The starting design is an 84-residue minibinder that lies against a bacterial UspA domain-containing protein, with its first strand beside one of the target's strands and its first helix across a target helix. Nothing was measured here: every structure and outcome comes from a computed prediction.

Target: MNIVVAYRKSHLHTKLLEEAIKQARTSEGTIHLITSLPGGPRQSVEELDESQNALDEAVQIVEKENIPCEAHLLVRGQSSGEDIVQFAQEHDAGLIIIGVEKKSKVGKFIMGSTAQHVVLQADCPVFTVK

Starting design: RRRYFLDVDPEVFKGYPSHRYLRSLFRTQYKFARLNGDDDDDDILEALRDFVDAVAAANGASPEETDELFDILAEEFEALKARQ

In silico complex, binder last:
């Protein structure tokens, strides 16, 4: 089974990787770590390098657990949510794992736009990590 | 047979991308291509030429501008090969 992990450096990165590893073991799956960047003239080199370093660290963690792993830095000119769903379709993903961060003002929980798009538009199960 | 540059759409780079950004992007794509098992350097170089041509076309670049971009990225490619 192909497992897509929508990965970025955040306070959730450890939980994202722990869940991906657990699901890959259960299914004998391959983990596809992806980061989606919009690209274009406003994209900083520093952001690109930080994303590469974060993905590289994540790969090392997954490989240490003896799980097949690929990494992808996507620069395809679409929103991150669209990019994740399209990538999952192209790779026949059986699962998407995505972090959900609260963006609430006091008393309200708000799912970010990327996670909302993925949950509503994905063709496979979506596992949210919070 | 190649996944190199499948993760990048050259149309994103309309509007004169910085050479510094493109060097860093190529470095990233090279590293992940090798991780993902797409590690034939001749195939990577061919894909780099195709990518440069597509970016140049998206920007209406002259043949001279296209060759300059290719030379810059080919220099990065040779440096990455030397570190392997």
């Amino acid at each position: 089974m192909n497992i897509v992990v929508a990965y970025r450096k955040s306070h959730l990165h450890t939980k994202l990787l722990e869940e991906a590893i657990k699901q890959a073991r259960t299914s004998e799956g391959t983990i596809h770590l992806i980061t989606s960047l919009p690209g274009g003239p406003r994209q900083s080199v520093e952001e690109l390098d930080e994303s590469q370093n974060a993905l590289d660290e994540a790969v090392q963690i997954v490989e240490k657990e003896n799980i097949p792993c690929e990494a992808h830095l996507l620069v395809r000119g679409q929103s991150s949510g669209e990019d994740i769903v399209q990538f999952a379709q192209e790779h026949d993903a059986g699962l998407i794992i995505i972090g959900v961060e609260k963006k609430s003002k006091v008393g309200k929980f708000i799912m970010g736009s990327t996670a909302q798009h993925v949950v509503l538009q994905a063709d496979c199960p979506v596992f949210t990590v919070k | 047979r190649r996944r190199y540059f499948l993760d990048v759409d050259p149309e994103v780079f309309k509007g004169y991308p910085s050479h510094r950004y493109l060097r860093s992007l190529f470095r990233t794509q090279y590293k992940f291509a090798r991780l993902n098992g797409d590690d034939d350097d001749d195939d990577i170089l061919e894909a780099l030429r195709d990518f440069v041509d597509a970016v140049a076309a998206a920007n209406g670049a002259s043949p001279e501008e296209t060759d300059e971009l290719f030379d810059i990225l080919a220099e990065e490619f040779e440096a990455l090969k030397a570190r392997q």

The binder's strand and the following loop, from D7 to V12, meet target H72, L74, V75 and R76. On the binder's helix, Y21, L25 and F32 cover a nonpolar patch that includes target V45, L48, L55 and L73, while R20 and K31 form salt bridges with target E46 and D56. Each variant makes one or more swaps in the running best and is compared with it.

What do R20E and L35K, both on the binder's first helix, do together?

Prediction: The pair is disfavored by the calculation. E20 still touches target V45 but gives up arginine's salt bridge with target E46. K35 pairs with target E63, at the price of leucine's nonpolar contact with target V59 and A71. Either trade could be responsible, and the start remains the running best.

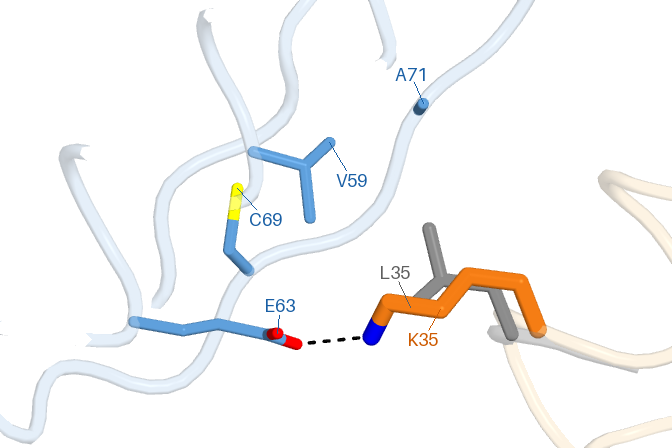
L35K beside target V59, E63, C69 and A71, with the old side chain gray, the new one orange and target residues blue. Only one of the repeated predictions is pictured each time, with dashes for its possible hydrogen bonds; only those that persist from model to model count as bonds in the text.

How does the binder take D9W, in the loop after its strand, with Q29W on the helix?

Prediction: There is a large predicted loss, and the model cannot place the binder with confidence. D9 had a backbone hydrogen bond to target V75 and rested against target R76, while Q29 bonded to the backbone of target L73. Tryptophan may be too bulky so near the target strand, though the two swaps cannot be judged separately.

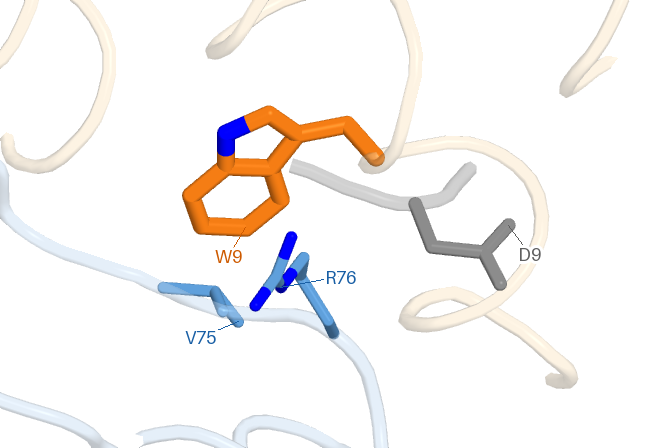
D9W near target V75 and R76, with the variant laid onto the earlier pose.

What about F32M alone, on the same helix?

Prediction: Predicted affinity is lower. The phenylalanine ring reached target L55, A71 and L73, whereas methionine reaches only A71. The binder's K31 also loses its salt bridge with target D56. A broad, rigid ring seems to cover this nonpolar patch better than a slim, flexible chain.

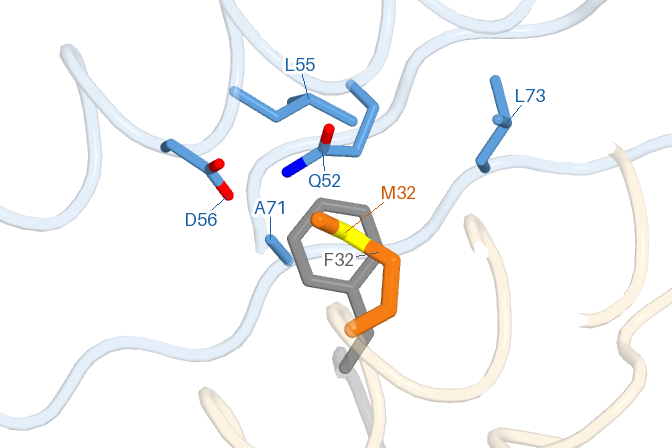
F32M with target Q52, L55, D56, A71 and L73.

Where do R3T, just before the binder's strand, and T28Y, in mid-helix, leave the design?

Prediction: It comes out far behind in the prediction. The pose shifts, and Y28 keeps threonine's contact with target Q52 but not with target L73. T3 makes a backbone bond to target A71 and the binder's Y4 joins the interface, but its D7 loses hold of target H72 and L74. The large ring at 28 may displace the helix, although R3T could also contribute.

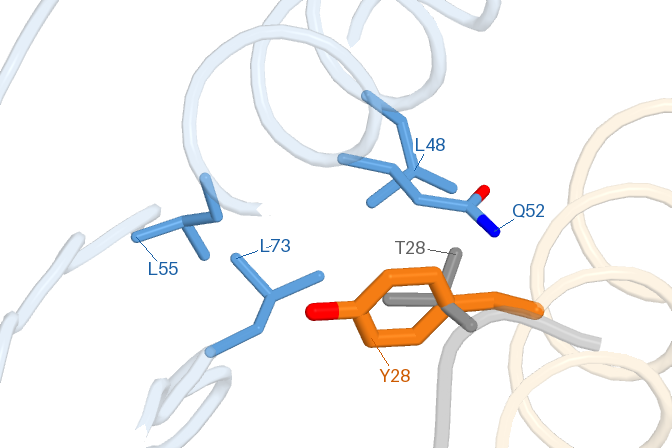
T28Y among target L48, Q52, L55 and L73.

What follows from R20D and N36F, toward opposite ends of the binder's helix?

Prediction: The predicted effect is strongly negative, with no reliable placement of the binder. Aspartate puts a negative charge where arginine paired with target E46. Phenylalanine's side chain cannot make the hydrogen bond that N36 offered to the backbone of target A71. Both are plausible costs.

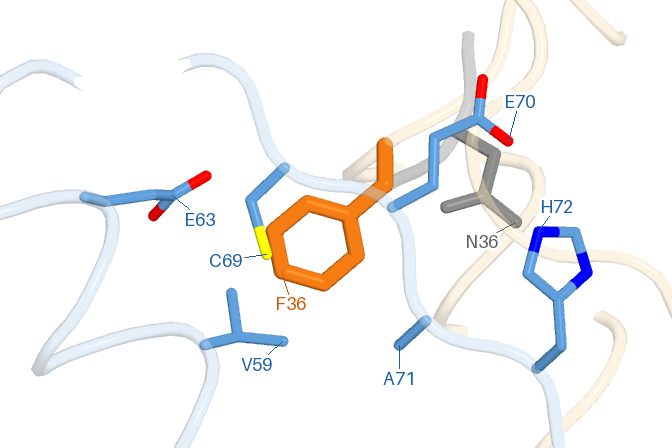
N36F laid onto the earlier pose, near target V59, E63 and C69 through H72.

How do the helix swaps R20H and K31A fare?

Prediction: The calculation heavily disfavors them, and the binder's position is again uncertain. R20 and K31 paired with target E46 and D56. Histidine is shorter and mostly uncharged, and alanine has neither reach nor charge. Removing both pairings from an acidic helix may be too much at once.

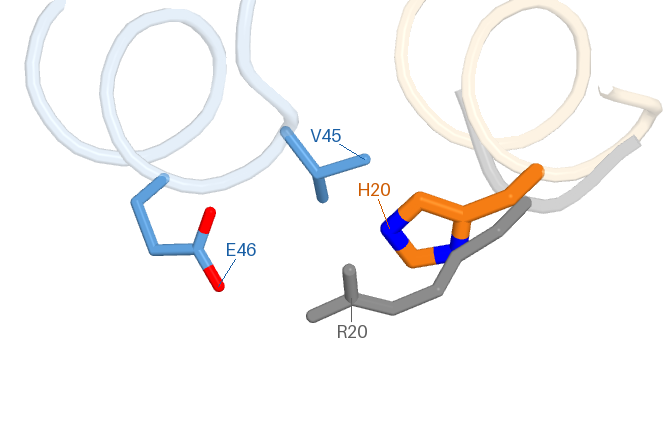
R20H near target V45 and E46, with the variant laid onto the earlier pose.

What happens with F5H, in the binder's strand?

Prediction: This is a predicted gain, and it becomes the running best. F5 had no lasting contact with the target. H5 hydrogen-bonds to target E70, lies against target H72, and pairs its backbone with target A71 and L73. As the pose shifts, the binder's R3 bonds to target E63 and A71, and its Y4 to target D56.

Some contacts go, including the binder's hydrogen bonds from D7 to target H72 and from Q29 to target L73. Backbone bonds do not require histidine, so the likely explanation is that a polar ring suits this polar spot and lets the strands pair over a longer stretch.

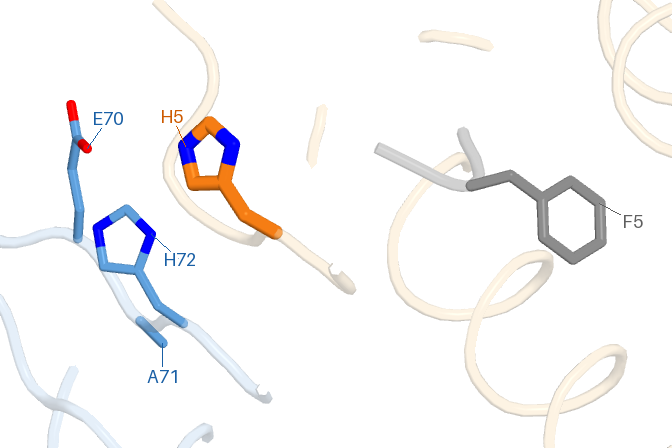
F5H with target E70, A71 and H72, the old binder laid onto the new pose.

With H5 in place, what comes of Y16N in the binder's loop and S24A on its helix?

Prediction: The variant comes out ahead in the prediction, and both swaps join the running best. Y16 only grazed target P41, and N16 makes no stable contact. A24 stays against target V45 but drops serine's hydrogen bond to target D49. The contacts do not explain the gain. Alanine's preference for helices might help, but neither swap is tested alone.

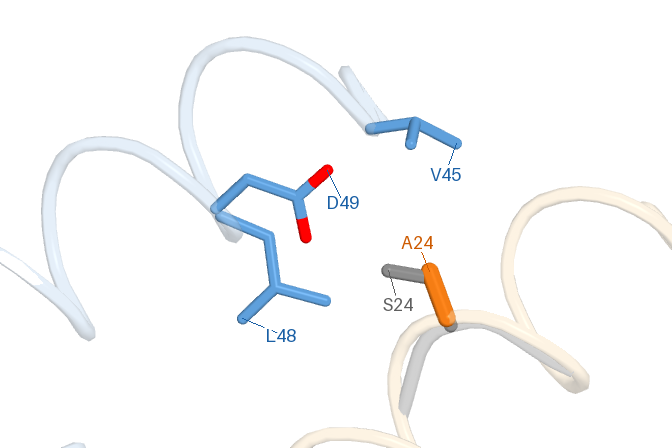
S24A beside target V45, L48 and D49.

How does T28Q change the middle of the binder's helix?

Prediction: Its predicted effect is negative. Threonine touched and hydrogen-bonded to target Q52. Glutamine does the same, and adds contact with target L48 and a bond to target D49. The extra contacts do not account for a loss; perhaps a long, polar side chain is costly to hold in this space.

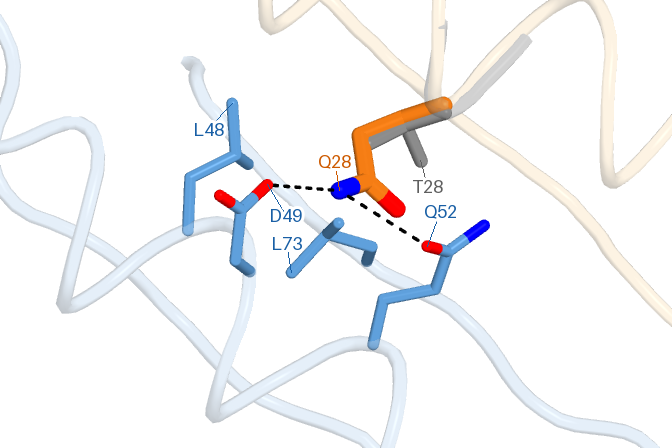
T28Q with target L48, D49, Q52 and L73.

What is the effect of D7T in the binder's strand plus L22Y on its helix?

Prediction: Predicted affinity falls. T7 keeps the backbone bonds to target L73 and V75, but loses aspartate's contact with target L74 and its salt bridge with target R76. Position 22 makes no steady contact with either side chain, yet the neighboring Y21 comes away from target S44 and L48.

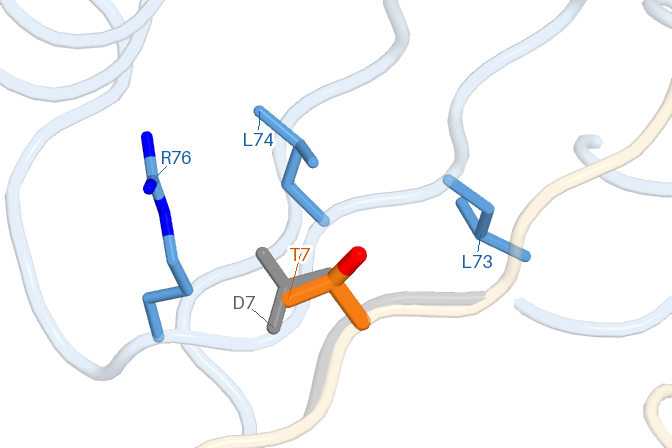
D7T beside target L73, L74 and R76.

And if D7T is paired with the loop swap F13L?

Prediction: The calculation sees little difference, so the running best stands. T7 retains the backbone pairing and touches target R76 without a salt bridge. L13 loses phenylalanine's contact with target Q43, and the binder's Y21 again sheds contacts. That D7T is tolerated here casts suspicion on L22Y in the previous variant, without proving it responsible.

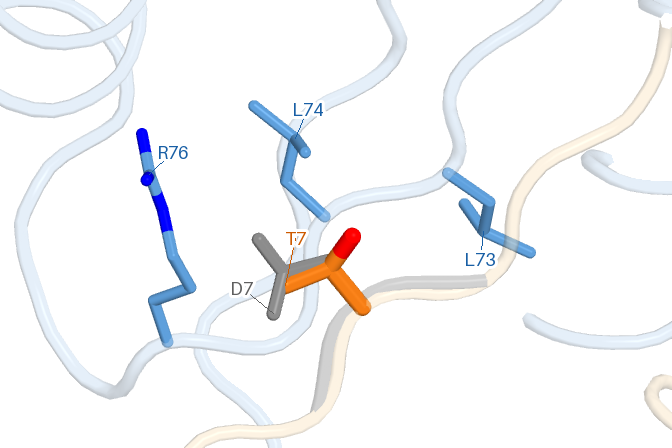
D7T with target L73, L74 and R76.

What do S18N, in the loop before the binder's first helix, and K81R, on its third helix, bring?

Prediction: Predicted affinity is about the same. N18 hydrogen-bonds to target Q43, which serine only brushed, and position 81 stays out of contact. A bond at the rim probably adds little because water offers similar partners. Neither swap is kept.

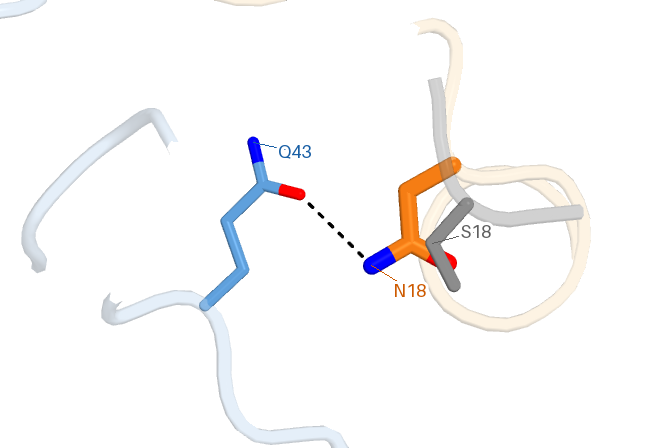
S18N next to target Q43.

How does P17D play out in that same loop?

Prediction: It is disfavored by the calculation. Neither residue has a steady contact with the target, so the interface gives no explanation. Proline may stiffen the approach to the helix, or the added negative charge may be unwelcome near an acidic target surface.

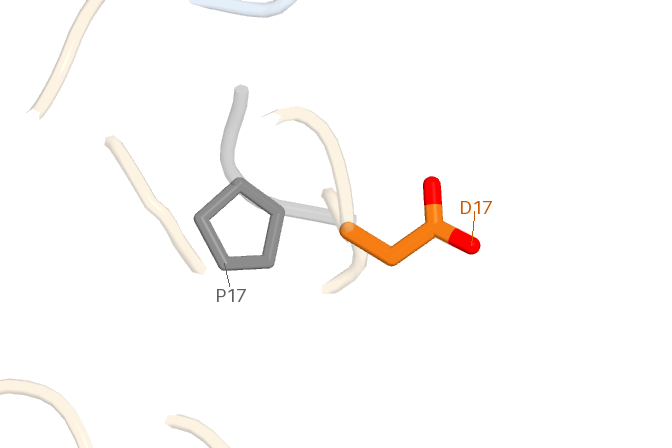
P17D, with no target residue close enough to draw.

What about T28I together with L35R, both on the first helix?

Prediction: The result is roughly level with the running best, which stays. I28 trades the hydrogen bond to target Q52 for contact with target L48 and L73. R35 forms a salt bridge with target D56, which leucine had hardly reached, while the binder's K31 loses its own bridge to that residue. The gains and losses may simply cancel.

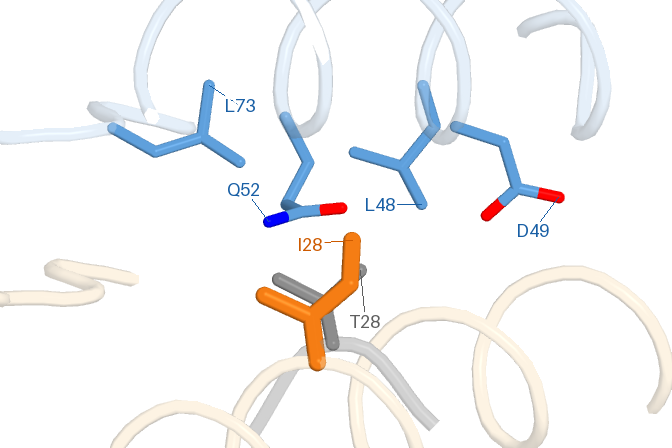
T28I among target L48, D49, Q52 and L73.

What does D40T do, in the loop after that helix?

Prediction: There is no clear predicted change, and the swap is not adopted. Neither side chain engages the target. The binder's R3 loses some contact with target E63, apparently at little cost.

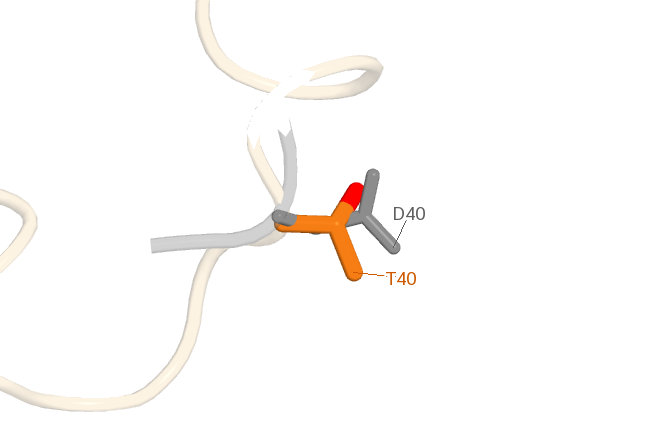
D40T, with no target residue within drawing range.

How does T28V compare on its own?

Prediction: The calculation rates it about even, so T28 stays. Valine has threonine's branched shape with a methyl in place of the hydroxyl. It gives up the hydrogen bond to target Q52 but still touches that residue and adds target L48. Given the results with isoleucine, glutamine and tyrosine, a compact, branched shape seems to matter more here than polarity.

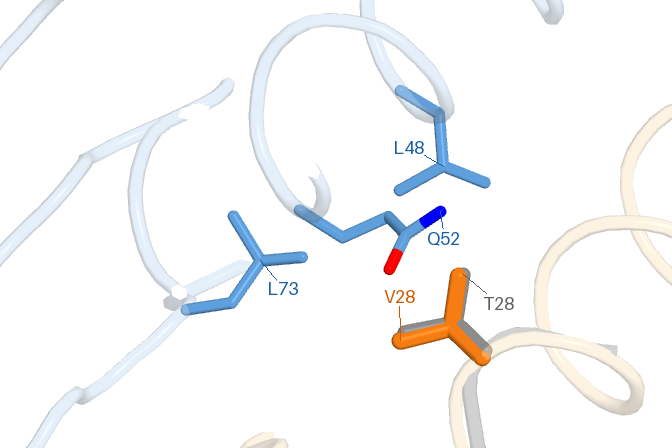
T28V with target L48, Q52 and L73.

What happens when D7T is combined with R20E?

Prediction: Predicted affinity hardly moves, and neither swap is carried forward. The salt bridges to target R76 and E46 both disappear, while T7 keeps its backbone bonds and E20 still touches target V45. Those bridges look dispensable in this design, which cautions against blaming position 20 alone for the earlier losses.

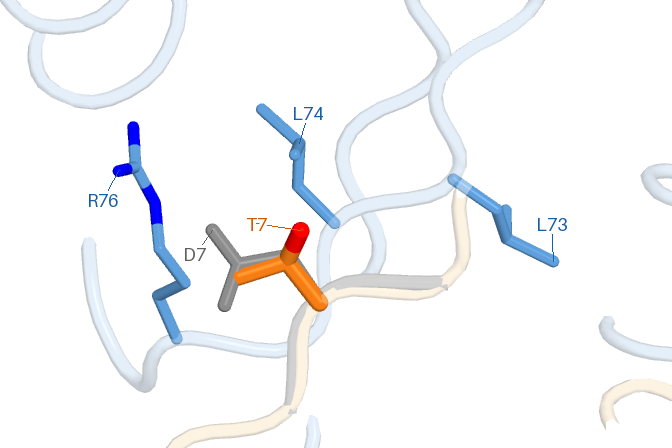
D7T near target L73, L74 and R76.

How does the binder's first helix respond to R27I?

Prediction: The swap gives a predicted loss. Arginine only skimmed target V45, D49 and Q52, and isoleucine makes no regular contact. The binder's K31, one turn along, loses its bonds to target N53 and D56. R27 may help by keeping positive charge near the acidic helix or by supporting the local geometry.

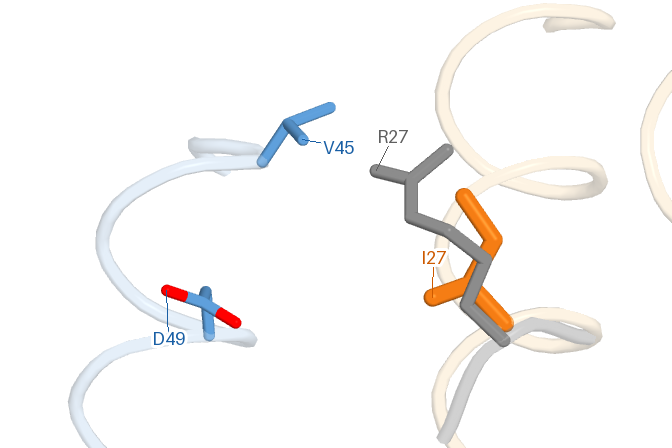
R27I near target V45 and D49.

What does L25W do on the helix face that meets the target?

Prediction: Predicted affinity is much lower. Leucine sat against target L48, whereas the larger tryptophan only brushes target L48 and V75. The binder's T28 and Q29 regain contact with target L73, but its R3 loses its bonds to target E63 and A71. The ring probably fails to fit and disturbs the end of the paired strand.

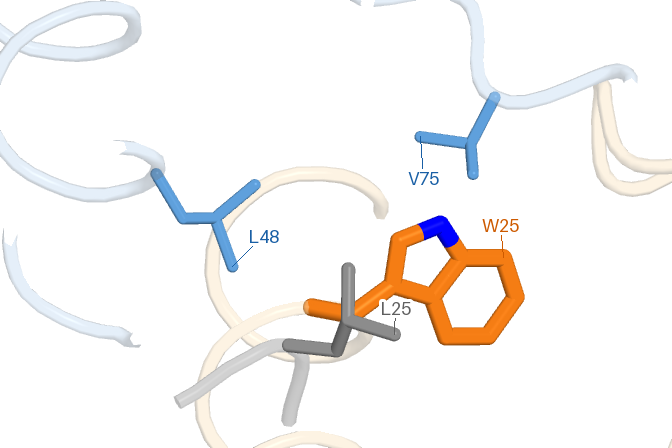
L25W with target L48 and V75.

The best design overall carries F5H, Y16N and S24A. It comes out far ahead of the start in the prediction, with a confidently modelled interface.

Final design: RRRYHLDVDPEVFKGNPSHRYLRALFRTQYKFARLNGDDDDDDILEALRDFVDAVAAANGASPEETDELFDILAEEFEALKARQ

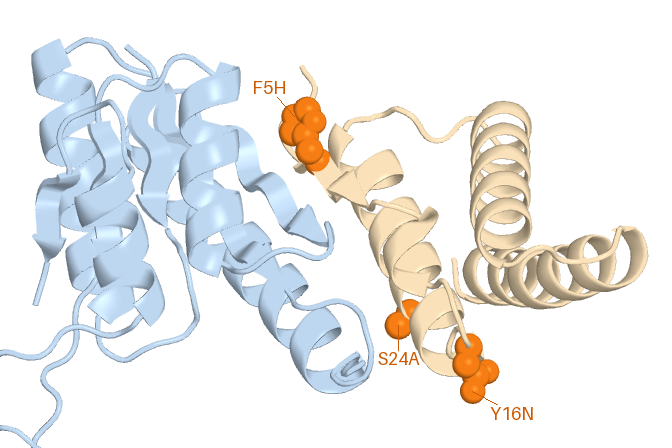
The final complex, with the target pale blue, the binder pale orange and the changed side chains as orange spheres.

For this target, the predictions favor a binder whose backbone, from position 3 to 9, pairs with target A71, L73 and V75. Histidine at binder position 5, beside target H72, is the one swap that gives a predicted gain by itself. Position 7 accepts aspartate or threonine in some combinations, with the backbone pairing intact.

On the binder's helix, the favored arrangement has Y21 and a leucine at 25 against target L48, a small residue at 24 by target V45, a compact branched one at 28 by target Q52, and an aromatic ring at 32 over target L73. Positive charge around binder positions 27 and 31 appears to suit the acidic target helix, while the salt bridge from 20 is negotiable. The predictions argue against tryptophan at 25, long or bulky side chains at 28, methionine at 32 and aspartate in place of P17, and they do not reliably reward extra hydrogen bonds.